# Editing an antibody Fv against BolA

The target is cell division protein BolA: MTQILKGPVATEIETRLQNALTPQQLAVTDDSEKHRGHAGHDGSGESHFTVDIVSDHFTGQSRVARQRMVNAALADLLRDKVHALAIKARAPGEA

The starting Fv, its heavy (HC) and light (LC) chains each numbered sequentially: VH: QVQLVQSGAEVKKPGESVKVSCKASGYTFTDYSMHWVRQAPGQGLEWMGWILVIIDRAQYNEKFKGRVTITADKSTSTAYMELSSLRSEDTAVYYCARRSLYDAYWGQGTTVTVSS VL: DIQMTQSPSSLSASVGDRVTITCKASQNINTALAWYQQKPGKAPKLLISSASSLASGVPSRFSGSGSGTDFTLTISSLQPEDFATYFCQQYFKAPWTFGQGTKVEIK

The two are predicted to dock like this:
């Protein structure tokens, strides 16, 4: 699989999730370009992300609990760098 | 650098409980999950469960549900595994492991012997 | 539970030999497979994650391949320190399960 170039914020998101949640699958998409020029977007790089993650930590957990786990792993980044985060969190075997 | 140091060997009787500690050093304890894995004499490895340390949330292999409790003390950077209602088939070496996606560090193992 | 079956259960080889160990999962685990080395009296050591990604500090003579249900660990030129038991492990779905192991003995 060809690796897509990633900025430093996307790389840090990946590292933190890999360290904390040992994901079976992880995709971090930088959506910042799609949001450039919209109201509220400041034009800086690496501010909007989609995280698609599969982890056993999510087995038996509500959608809200899964989002809390991801948010906890990323806490400083969410406060300091990330303006918007979309989370797709699944347990193994879920569609 | 990264070290996981476990408590010493235990000899127990059936029906008792054992609590094994795993002291972590050389890294930020709350950035990682911690796993517990055991190995009976001459046998393979058996995953017991894990804990997401930052929110103190554990998940277990269903085989052990009701008998195993995995906890973490952030102030001492120490993880614990407690196994209750011990049986002779629980005789094993118990390991803690910090497993990220691409790295793993293991404690030295704690031998628990359950005999009458 | 996902069963992991290794073969062979043991093998003997000479220093410098190419060694191949296989691991079969009872269902598709994509690439969520790790390989470990364990020496007598020691904790396991991670060699490979994600089927083919070499762990930090692991010699390049170790390599992994496969996806789905069939996986292979290869040691390209066996060294005396490679005497050990090797385990595959799936982390696709809890409970995480290990193969029974392959004991590699040096002649």
């Amino acid at each position: 699989m060809t690796q897509i170039l990633k900025g430093p914020v996307a790389t840090e998101i990946e590292t933190r999730l890999q360290n904390a949640l040992t994901p079976q699958q992880l995709a971090v998409t930088d959506d910042s370009e799609k949001h450039r020029g919209h109201a509220g977007h400041d034009g800086s790089g690496e501010s909007h992300f989609t995280v698609d993650i599969v982890s056993d930590h999510f087995t038996g957990q509500s959608r809200v609990a899964r989002q809390r786990m991801v948010n906890a792993a990323l806490a400083d980044l969410l406060r300091d760098k990330v303006h918007a985060l979309a989370i797709k969190a699944r347990a193994p075997g879920e569609a | 650098q990264v070290q996981l140091v476990q408590s010493g060997a235990e000899v127990k009787k059936p029906g008792e409980s054992v609590k094994v500690s795993c002291k972590a050093s050389g890294y930020t304890f709350t950035d990682y999950s911690m796993h517990w894995v055991r190995q009976a004499p001459g046998q393979g490895l058996e995953w017991m469960g894990w804990i997401l340390v930052i929110i103190d949330r554990a998940q277990y292999n269903e085989k052990f549900k009701g008998r195993v409790t995995i906890t973490a003390d952030k102030s001492t950077s120490t993880a614990y595994m407690e196994l209750s209602s011990l049986r002779s088939e629980d005789t094993a070496v118990y390991y803690c492991a910090r497993r990220s996606l691409y790295d793993a560090y293991w404690g030295q193992g704690t031998t628990v012997t359950v005999s009458s | 539970d996902i069963q992991m079956t290794q073969s062979p259960s043991s093998l003997s080889a000479s220093v410098g030999d190419r060694v191949t160990i296989t691991c079969k999962a009872s269902q598709n685990i994509n690439t969520a497979l790790a390989w470990y080395q364990q020496k007598p009296g020691k904790a396991p050591k991670l060699l490979i994650s994600s089927a083919s990604s070499l762990a930090s500090g692991v010699p390049s003579r170790f390599s992994g391949s496969g996806s789905g249900t069939d996986f292979t660990l290869t040691i390209s030129s066996l060294q005396p320190e490679d005497f050990a038991t090797y385990f595959c492990q799936q982390y696709f779905k809890a409970p995480w399960t290990f193969g029974q192991g392959t004991k590699v003995e040096i002649k």

Structures and binding outcomes alike are computed, not measured.

## The light-chain CDR3

LC p.Lys93Phe, compared with the starting design, is predicted to reduce affinity sharply. The lysine only grazes target Asp56, and with phenylalanine the complex cannot be placed reliably. An aromatic ring may suit this loop poorly, but no contact shows why. The start remains the running best.

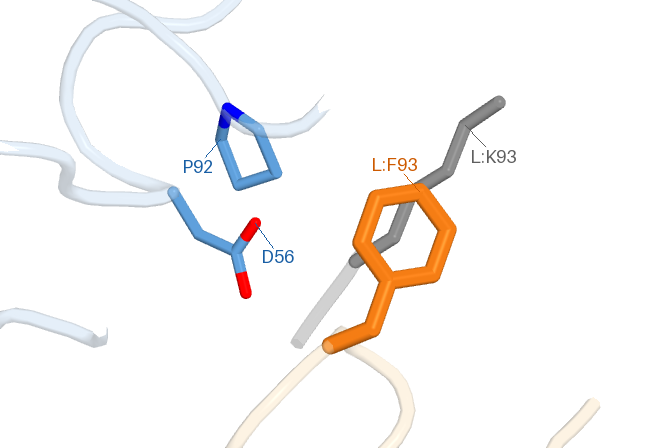
LC p.Lys93Phe with target Asp56 and Pro92, the old side chain in gray, the new in orange and target residues in blue. In every panel, a dashed line is a polar contact in that particular model; some don't hold up in repeat predictions, and the text doesn't count them.

As a result of LC p.Phe92Tyr and LC p.Ala94Ser, predicted affinity increases. Where phenylalanine only brushed BolA, LC Tyr92 rests on target Pro92 and hydrogen-bonds through its backbone to target Gln24. LC Ser94 keeps alanine's backbone bond to target Asp56 and adds one from its hydroxyl, a natural partner for a carboxylate. Either edit could be responsible, and both carry forward.

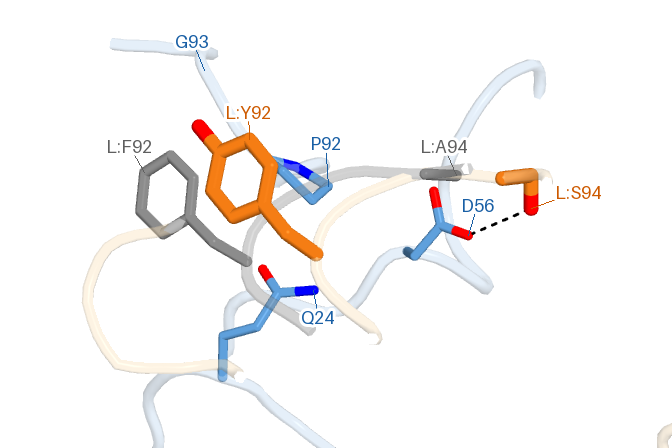
LC p.Phe92Tyr and LC p.Ala94Ser with target Gln24, Asp56 and Pro92.

## Along the target helices and around Asp56

The modelled outcome of HC p.Arg57Ile, in CDR2, is improved engagement of BolA. Arginine's hydrogen bond to target Gln61 gives way to isoleucine packing against target Met69. HC Ile55 also gains target Arg68 and Ala72, and HC Ser33 bonds to the target Ala20 backbone, though HC Leu52 leaves target Leu21. Fuller hydrophobic cover of the helix may be the benefit. The edit is kept.

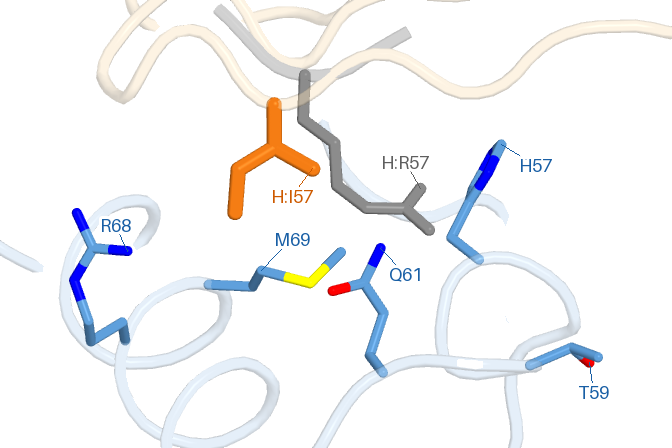
HC p.Arg57Ile with target Gln61, Arg68 and Met69.

From what the model says, HC p.Ser100Gly with LC p.Ala32Phe likely diminishes binding greatly. The CDR3 serine sat against target Asn19, which glycine scarcely reaches. The phenylalanine, in light-chain CDR1, keeps target Gln24 and adds target Pro92. Glycine may loosen its loop, or the ring may crowd the interface. Neither is kept.

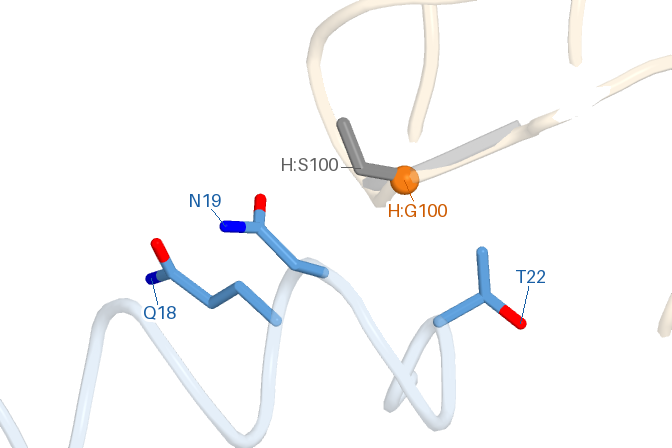
HC p.Ser100Gly with target Gln18, Asn19 and Thr22.

HC p.Ala58Thr with LC p.Trp96Asn, compared with the running best, is predicted to enhance affinity. Asparagine gives up tryptophan's packing against target Thr22 and His57 but still hydrogen-bonds to target Asp56, while the threonine merely skims target Gln61. HC Leu52 regains target Leu21, and HC Gln59 bonds to the target Asp56 backbone. Heavy-chain CDR2 perhaps seats better, through either edit. Both join the running best.

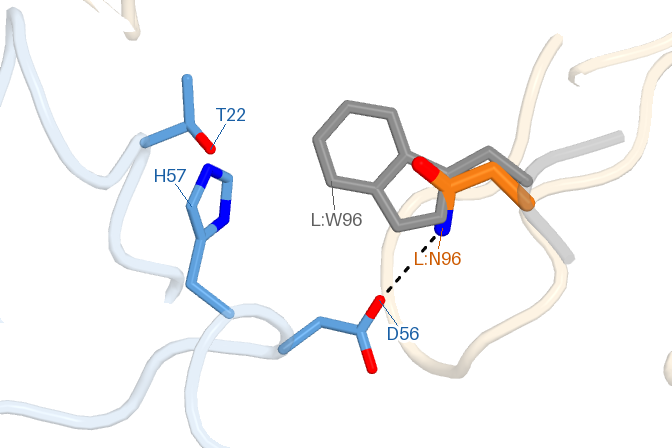
LC p.Trp96Asn with target Thr22, Asp56 and His57.

With HC p.Trp50Ser and HC p.Ile55Gln, computed affinity falls steeply. Serine hardly reaches target His57, where the indole lay, and glutamine loses target Arg68 while bringing a polar group to nonpolar target Met69 and Ala72. Hydrogen bonds from HC Ser33, HC Gln59 and LC Asn96 also go, suggesting a wider disturbance. The variant is dropped.

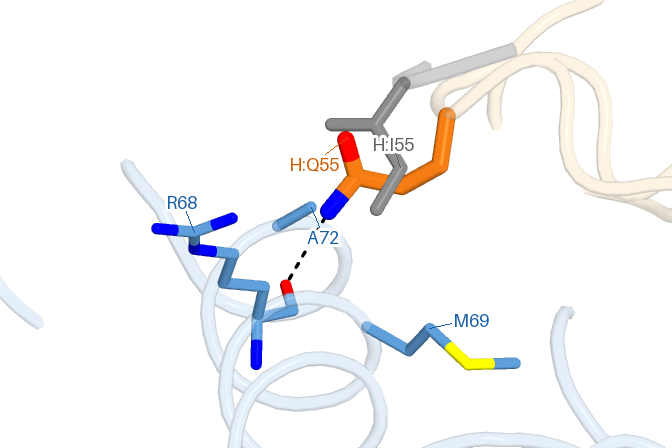
HC p.Ile55Gln with target Arg68, Met69 and Ala72.

## The loops facing target Gln18 to Gln24

For HC p.Arg99Gln with LC p.Tyr92Phe, the predicted outcome is a large loss of engagement. The arginine lay lightly by target Asn19 and Thr22, and the tyrosine held target Gln24 and Pro92. The variant yields no dependable structure, so contacts cannot explain the loss, and it is set aside.

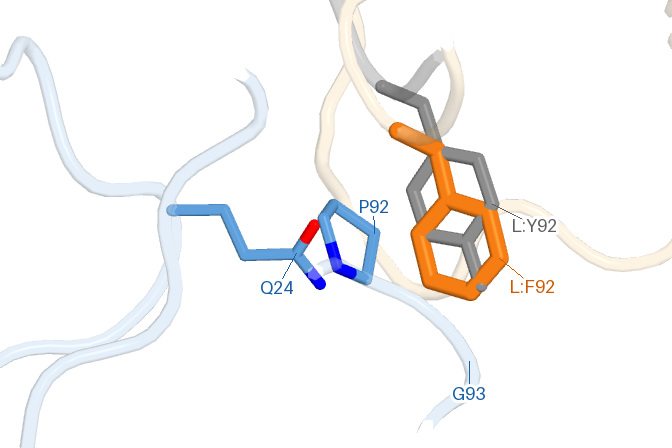
LC p.Tyr92Phe with target Gln24, Pro92 and Gly93.

According to the model, HC p.Ile54Leu with HC p.Leu101Ile likely weakens binding considerably. HC Leu54 still meets target Ala72. HC Ile101 extends its packing to target Pro23 but loses the main-chain hydrogen bond with target Gln18, which HC Tyr102 now engages. Branching next to the backbone may disfavor the conformation that bond needs, although the edit is not isolated. Neither is retained.

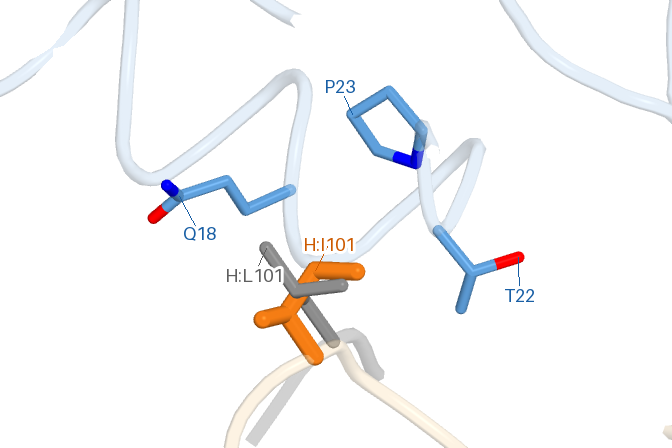
HC p.Leu101Ile with target Gln18, Thr22 and Pro23.

HC p.Leu52Ile, set against the running best, is predicted to reduce affinity. The side chain keeps target Met69 but trades target Leu21 for His57, and HC Gln59 loses its bond to the target Asp56 backbone. These isomers are similarly hydrophobic, so shape probably matters here. Leucine stays.

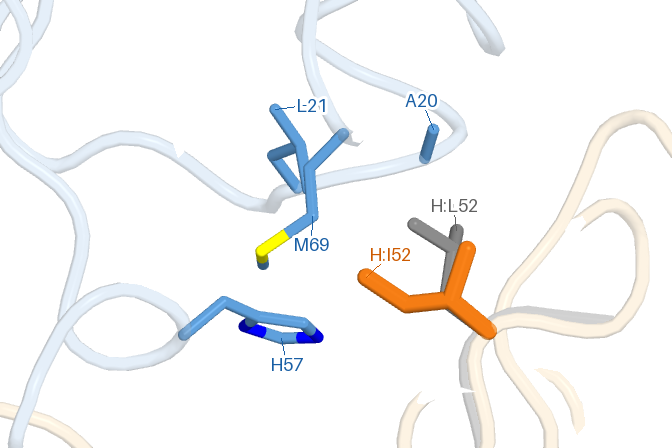
HC p.Leu52Ile with target Leu21, His57 and Met69.

As a result of HC p.Tyr32Lys and LC p.Tyr92Phe, expected affinity drops sharply. The CDR1 tyrosine both covered and hydrogen-bonded to target Asn19, which a flexible lysine may do poorly, but the new complex is too uncertain to read. This reversion at LC 92 again accompanies a large loss, yet the start docked with phenylalanine there, so the cause stays open. Both edits are discarded.

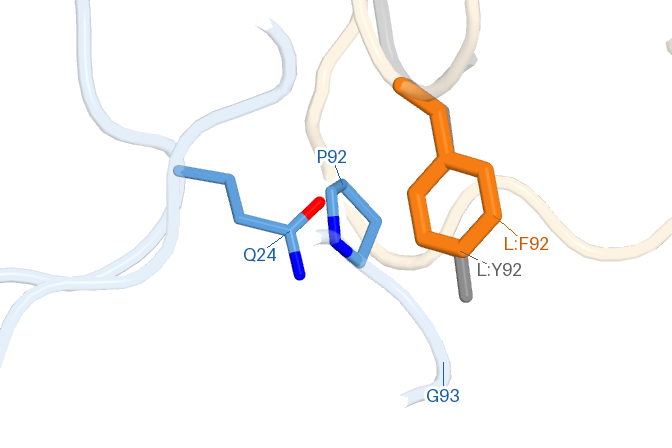
LC p.Tyr92Phe beside target Gln24, Pro92 and Gly93.

## Light-chain CDR3 and heavy-chain CDR2

The computed outcome of LC p.Lys93Arg is essentially no change in engagement. Lysine only grazed target Asp56, whereas arginine, equally positive, hydrogen-bonds to the target Pro92 backbone. Such a bond may merely replace one to water. The running best keeps lysine.

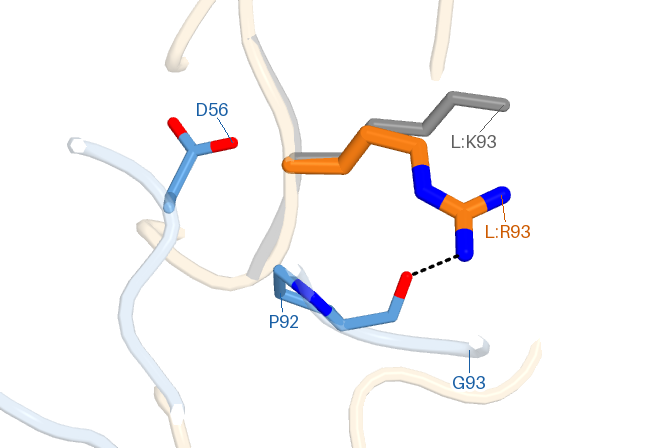
LC p.Lys93Arg with target Asp56, Pro92 and Gly93.

From what the model says, HC p.Ile57Val likely has little effect on binding. Valine lies against target Met69 as isoleucine does, so the extra carbon appears dispensable. Isoleucine remains in place.

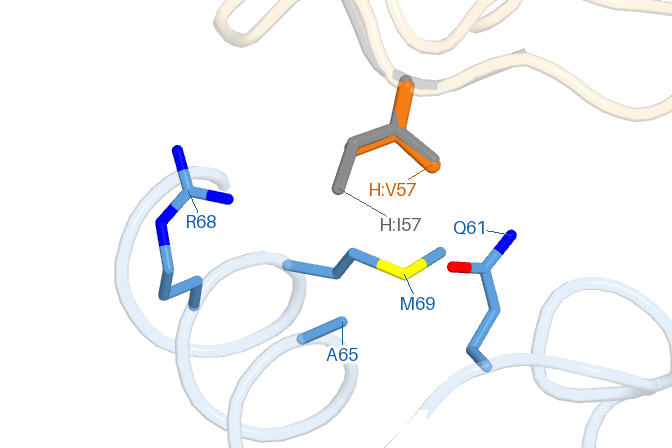
HC p.Ile57Val with target Ala65, Arg68 and Met69.

LC p.Tyr92Arg with LC p.Ser94Arg is predicted to reduce affinity far below that of the running best. LC Arg94 forms a salt bridge with target Asp56 and a hydrogen bond to target His57. However, LC Arg92 keeps only target Pro92, losing the bond to target Gln24, and HC Ser33 and Gln59 lose bonds to the target backbone. Bulky cations flanking LC Lys93 may cost more than the salt bridge returns. The pair is dropped.

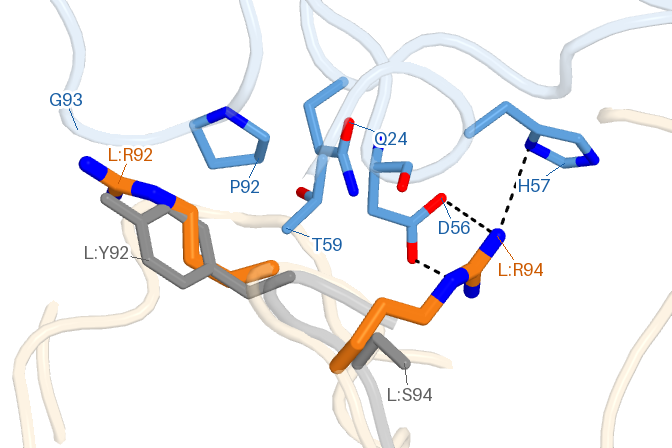
LC p.Tyr92Arg and LC p.Ser94Arg with target Gln24, Asp56, His57 and Pro92.

Following HC p.Trp50Ser and HC p.Ile54Phe, modelled affinity decreases greatly. Phenylalanine spreads beyond isoleucine's target Ala72 to target Ala20 and Ala73, but serine again all but loses target His57, and the HC Ser33 bond to target Ala20 again disappears. That repetition points to the missing tryptophan, though it is never removed alone. Neither edit survives.

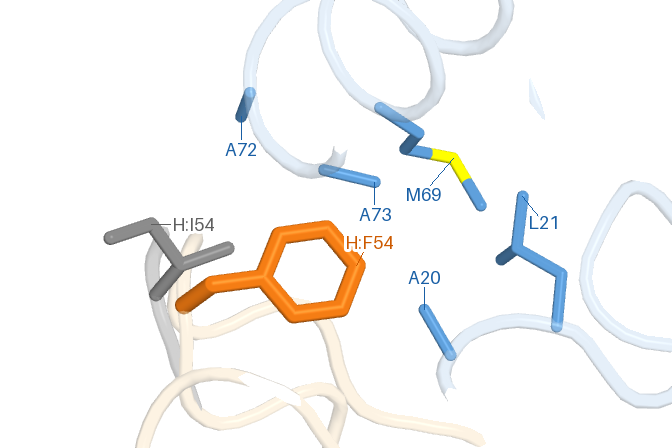
HC p.Ile54Phe with target Ala20, Ala72 and Ala73.

For HC p.Ile57Arg with LC p.Lys93Gly, the predicted outcome is about the same engagement. Arginine recovers target Gln61 and keeps target Met69, but brings its charge close to target Arg68. Glycine gives up lysine's faint contact with target Asp56. Since isoleucine outdid arginine earlier, either glycine compensates or the intervening edits have altered the preference. The running best stands.

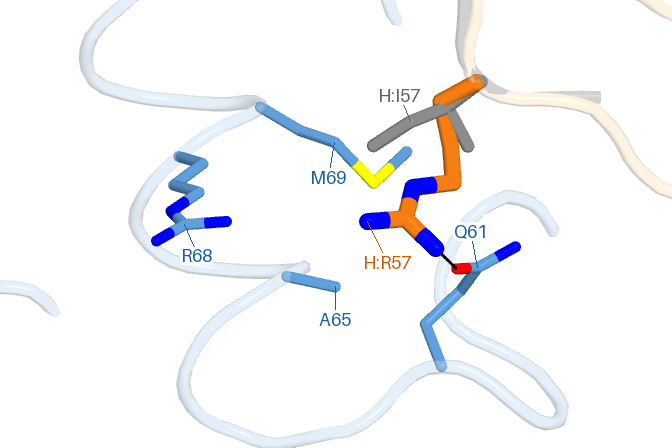
HC p.Ile57Arg with target Gln61, Arg68 and Met69.

## Polar contacts near target Asn19 and Asp56

By the model's account, HC p.Asp31Gln likely leaves binding much as it is. The CDR1 aspartate only skirts target Arg16, Asn19 and Ala20, while the longer, neutral glutamine leans on that arginine. The contact seems too peripheral to matter, and the edit is not adopted.

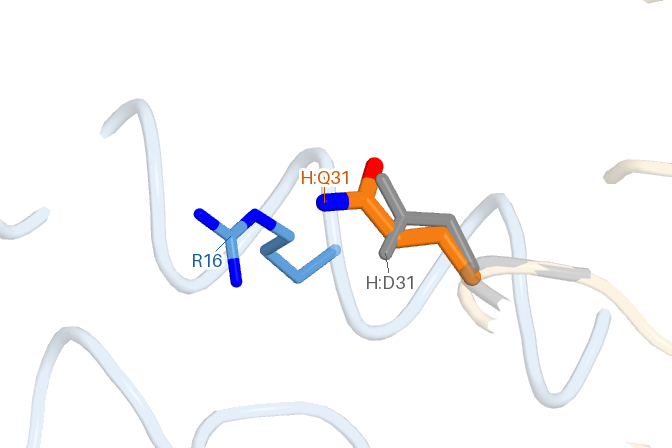
HC p.Asp31Gln with target Arg16.

HC p.Gln59Leu with HC p.Arg99Phe, compared with the running best, is predicted to reduce affinity severely. Leucine cannot replace the amide's hydrogen bonds to the backbone of target Asp56 and Thr59, and phenylalanine loses even arginine's marginal contacts. The Fv shifts, detaching HC Ser100 from target Asn19 and breaking the bonds from HC Leu101 to target Gln18 and LC Asn96 to target Asp56. Either edit could drive this, and neither is kept.

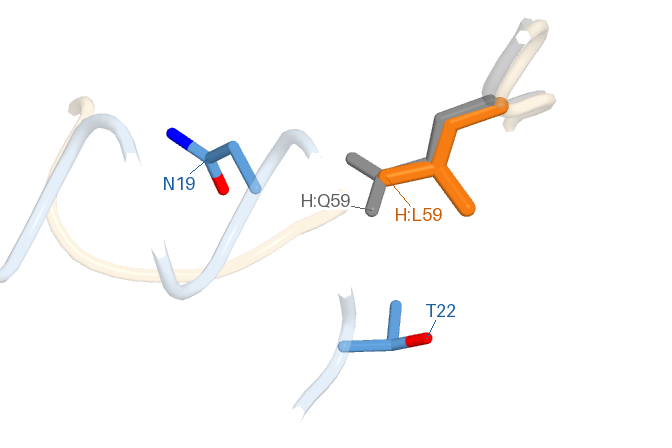
HC p.Gln59Leu, with the old binder laid onto the new pose and target Asn19 and Thr22 drawn.

With LC p.Tyr91Arg, predicted affinity holds. Both side chains make only glancing contact near target Gln24 and Asp56. HC Gln59 and LC Ser94 lose their bonds to that aspartate, suggesting that not every bond to it is essential. Tyrosine is retained.

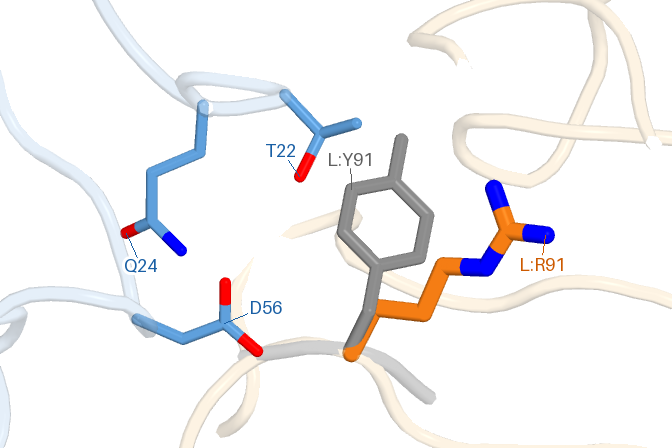
LC p.Tyr91Arg with target Thr22, Gln24 and Asp56.

## The whole interface

The best design carries HC p.Arg57Ile, HC p.Ala58Thr, LC p.Phe92Tyr, LC p.Ala94Ser and LC p.Trp96Asn, and is predicted to bind far better than the start.

Its sequence is: VH: QVQLVQSGAEVKKPGESVKVSCKASGYTFTDYSMHWVRQAPGQGLEWMGWILVIIDITQYNEKFKGRVTITADKSTSTAYMELSSLRSEDTAVYYCARRSLYDAYWGQGTTVTVSS VL: DIQMTQSPSSLSASVGDRVTITCKASQNINTALAWYQQKPGKAPKLLISSASSLASGVPSRFSGSGSGTDFTLTISSLQPEDFATYFCQQYYKSPNTFGQGTKVEIK

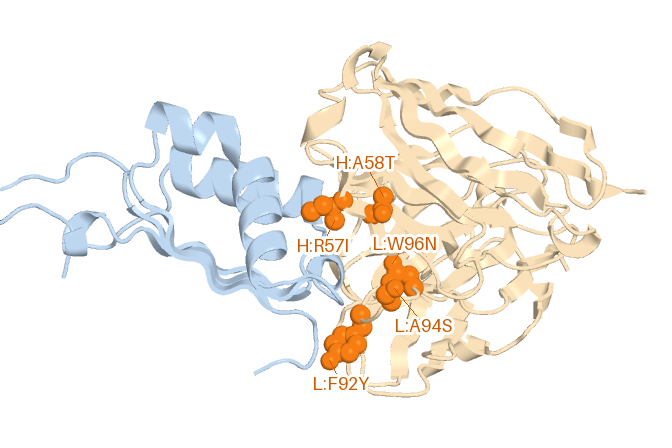
The final complex, with BolA pale blue, the Fv pale orange and side chains that differ from the start as orange spheres.

The predictions favor aliphatic side chains at HC 52, 54, 55 and 57 over target Leu21, Met69 and Ala72, with leucine at HC 52 and isoleucine or valine at HC 57. Beside them, they favor keeping the HC Trp50 ring against target His57 and the HC Gln59 amide on the target backbone. HC Tyr32, Ser100 and Leu101 hold target Gln18 and Asn19. On the light chain, the preferred combination is Tyr92 against target Pro92, with small, neutral, polar residues at 94 and 96 facing target Asp56. Much of this rests on paired edits.

HC 31, LC 91 and LC 93 tolerate some change, but the predictions disfavor phenylalanine at LC 93, paired arginines at LC 92 and 94, and variants that shrink HC 50 or 100 or break the main-chain bond to target Gln18. Added contacts, even a salt bridge, do not guarantee better predicted binding when established ones are lost.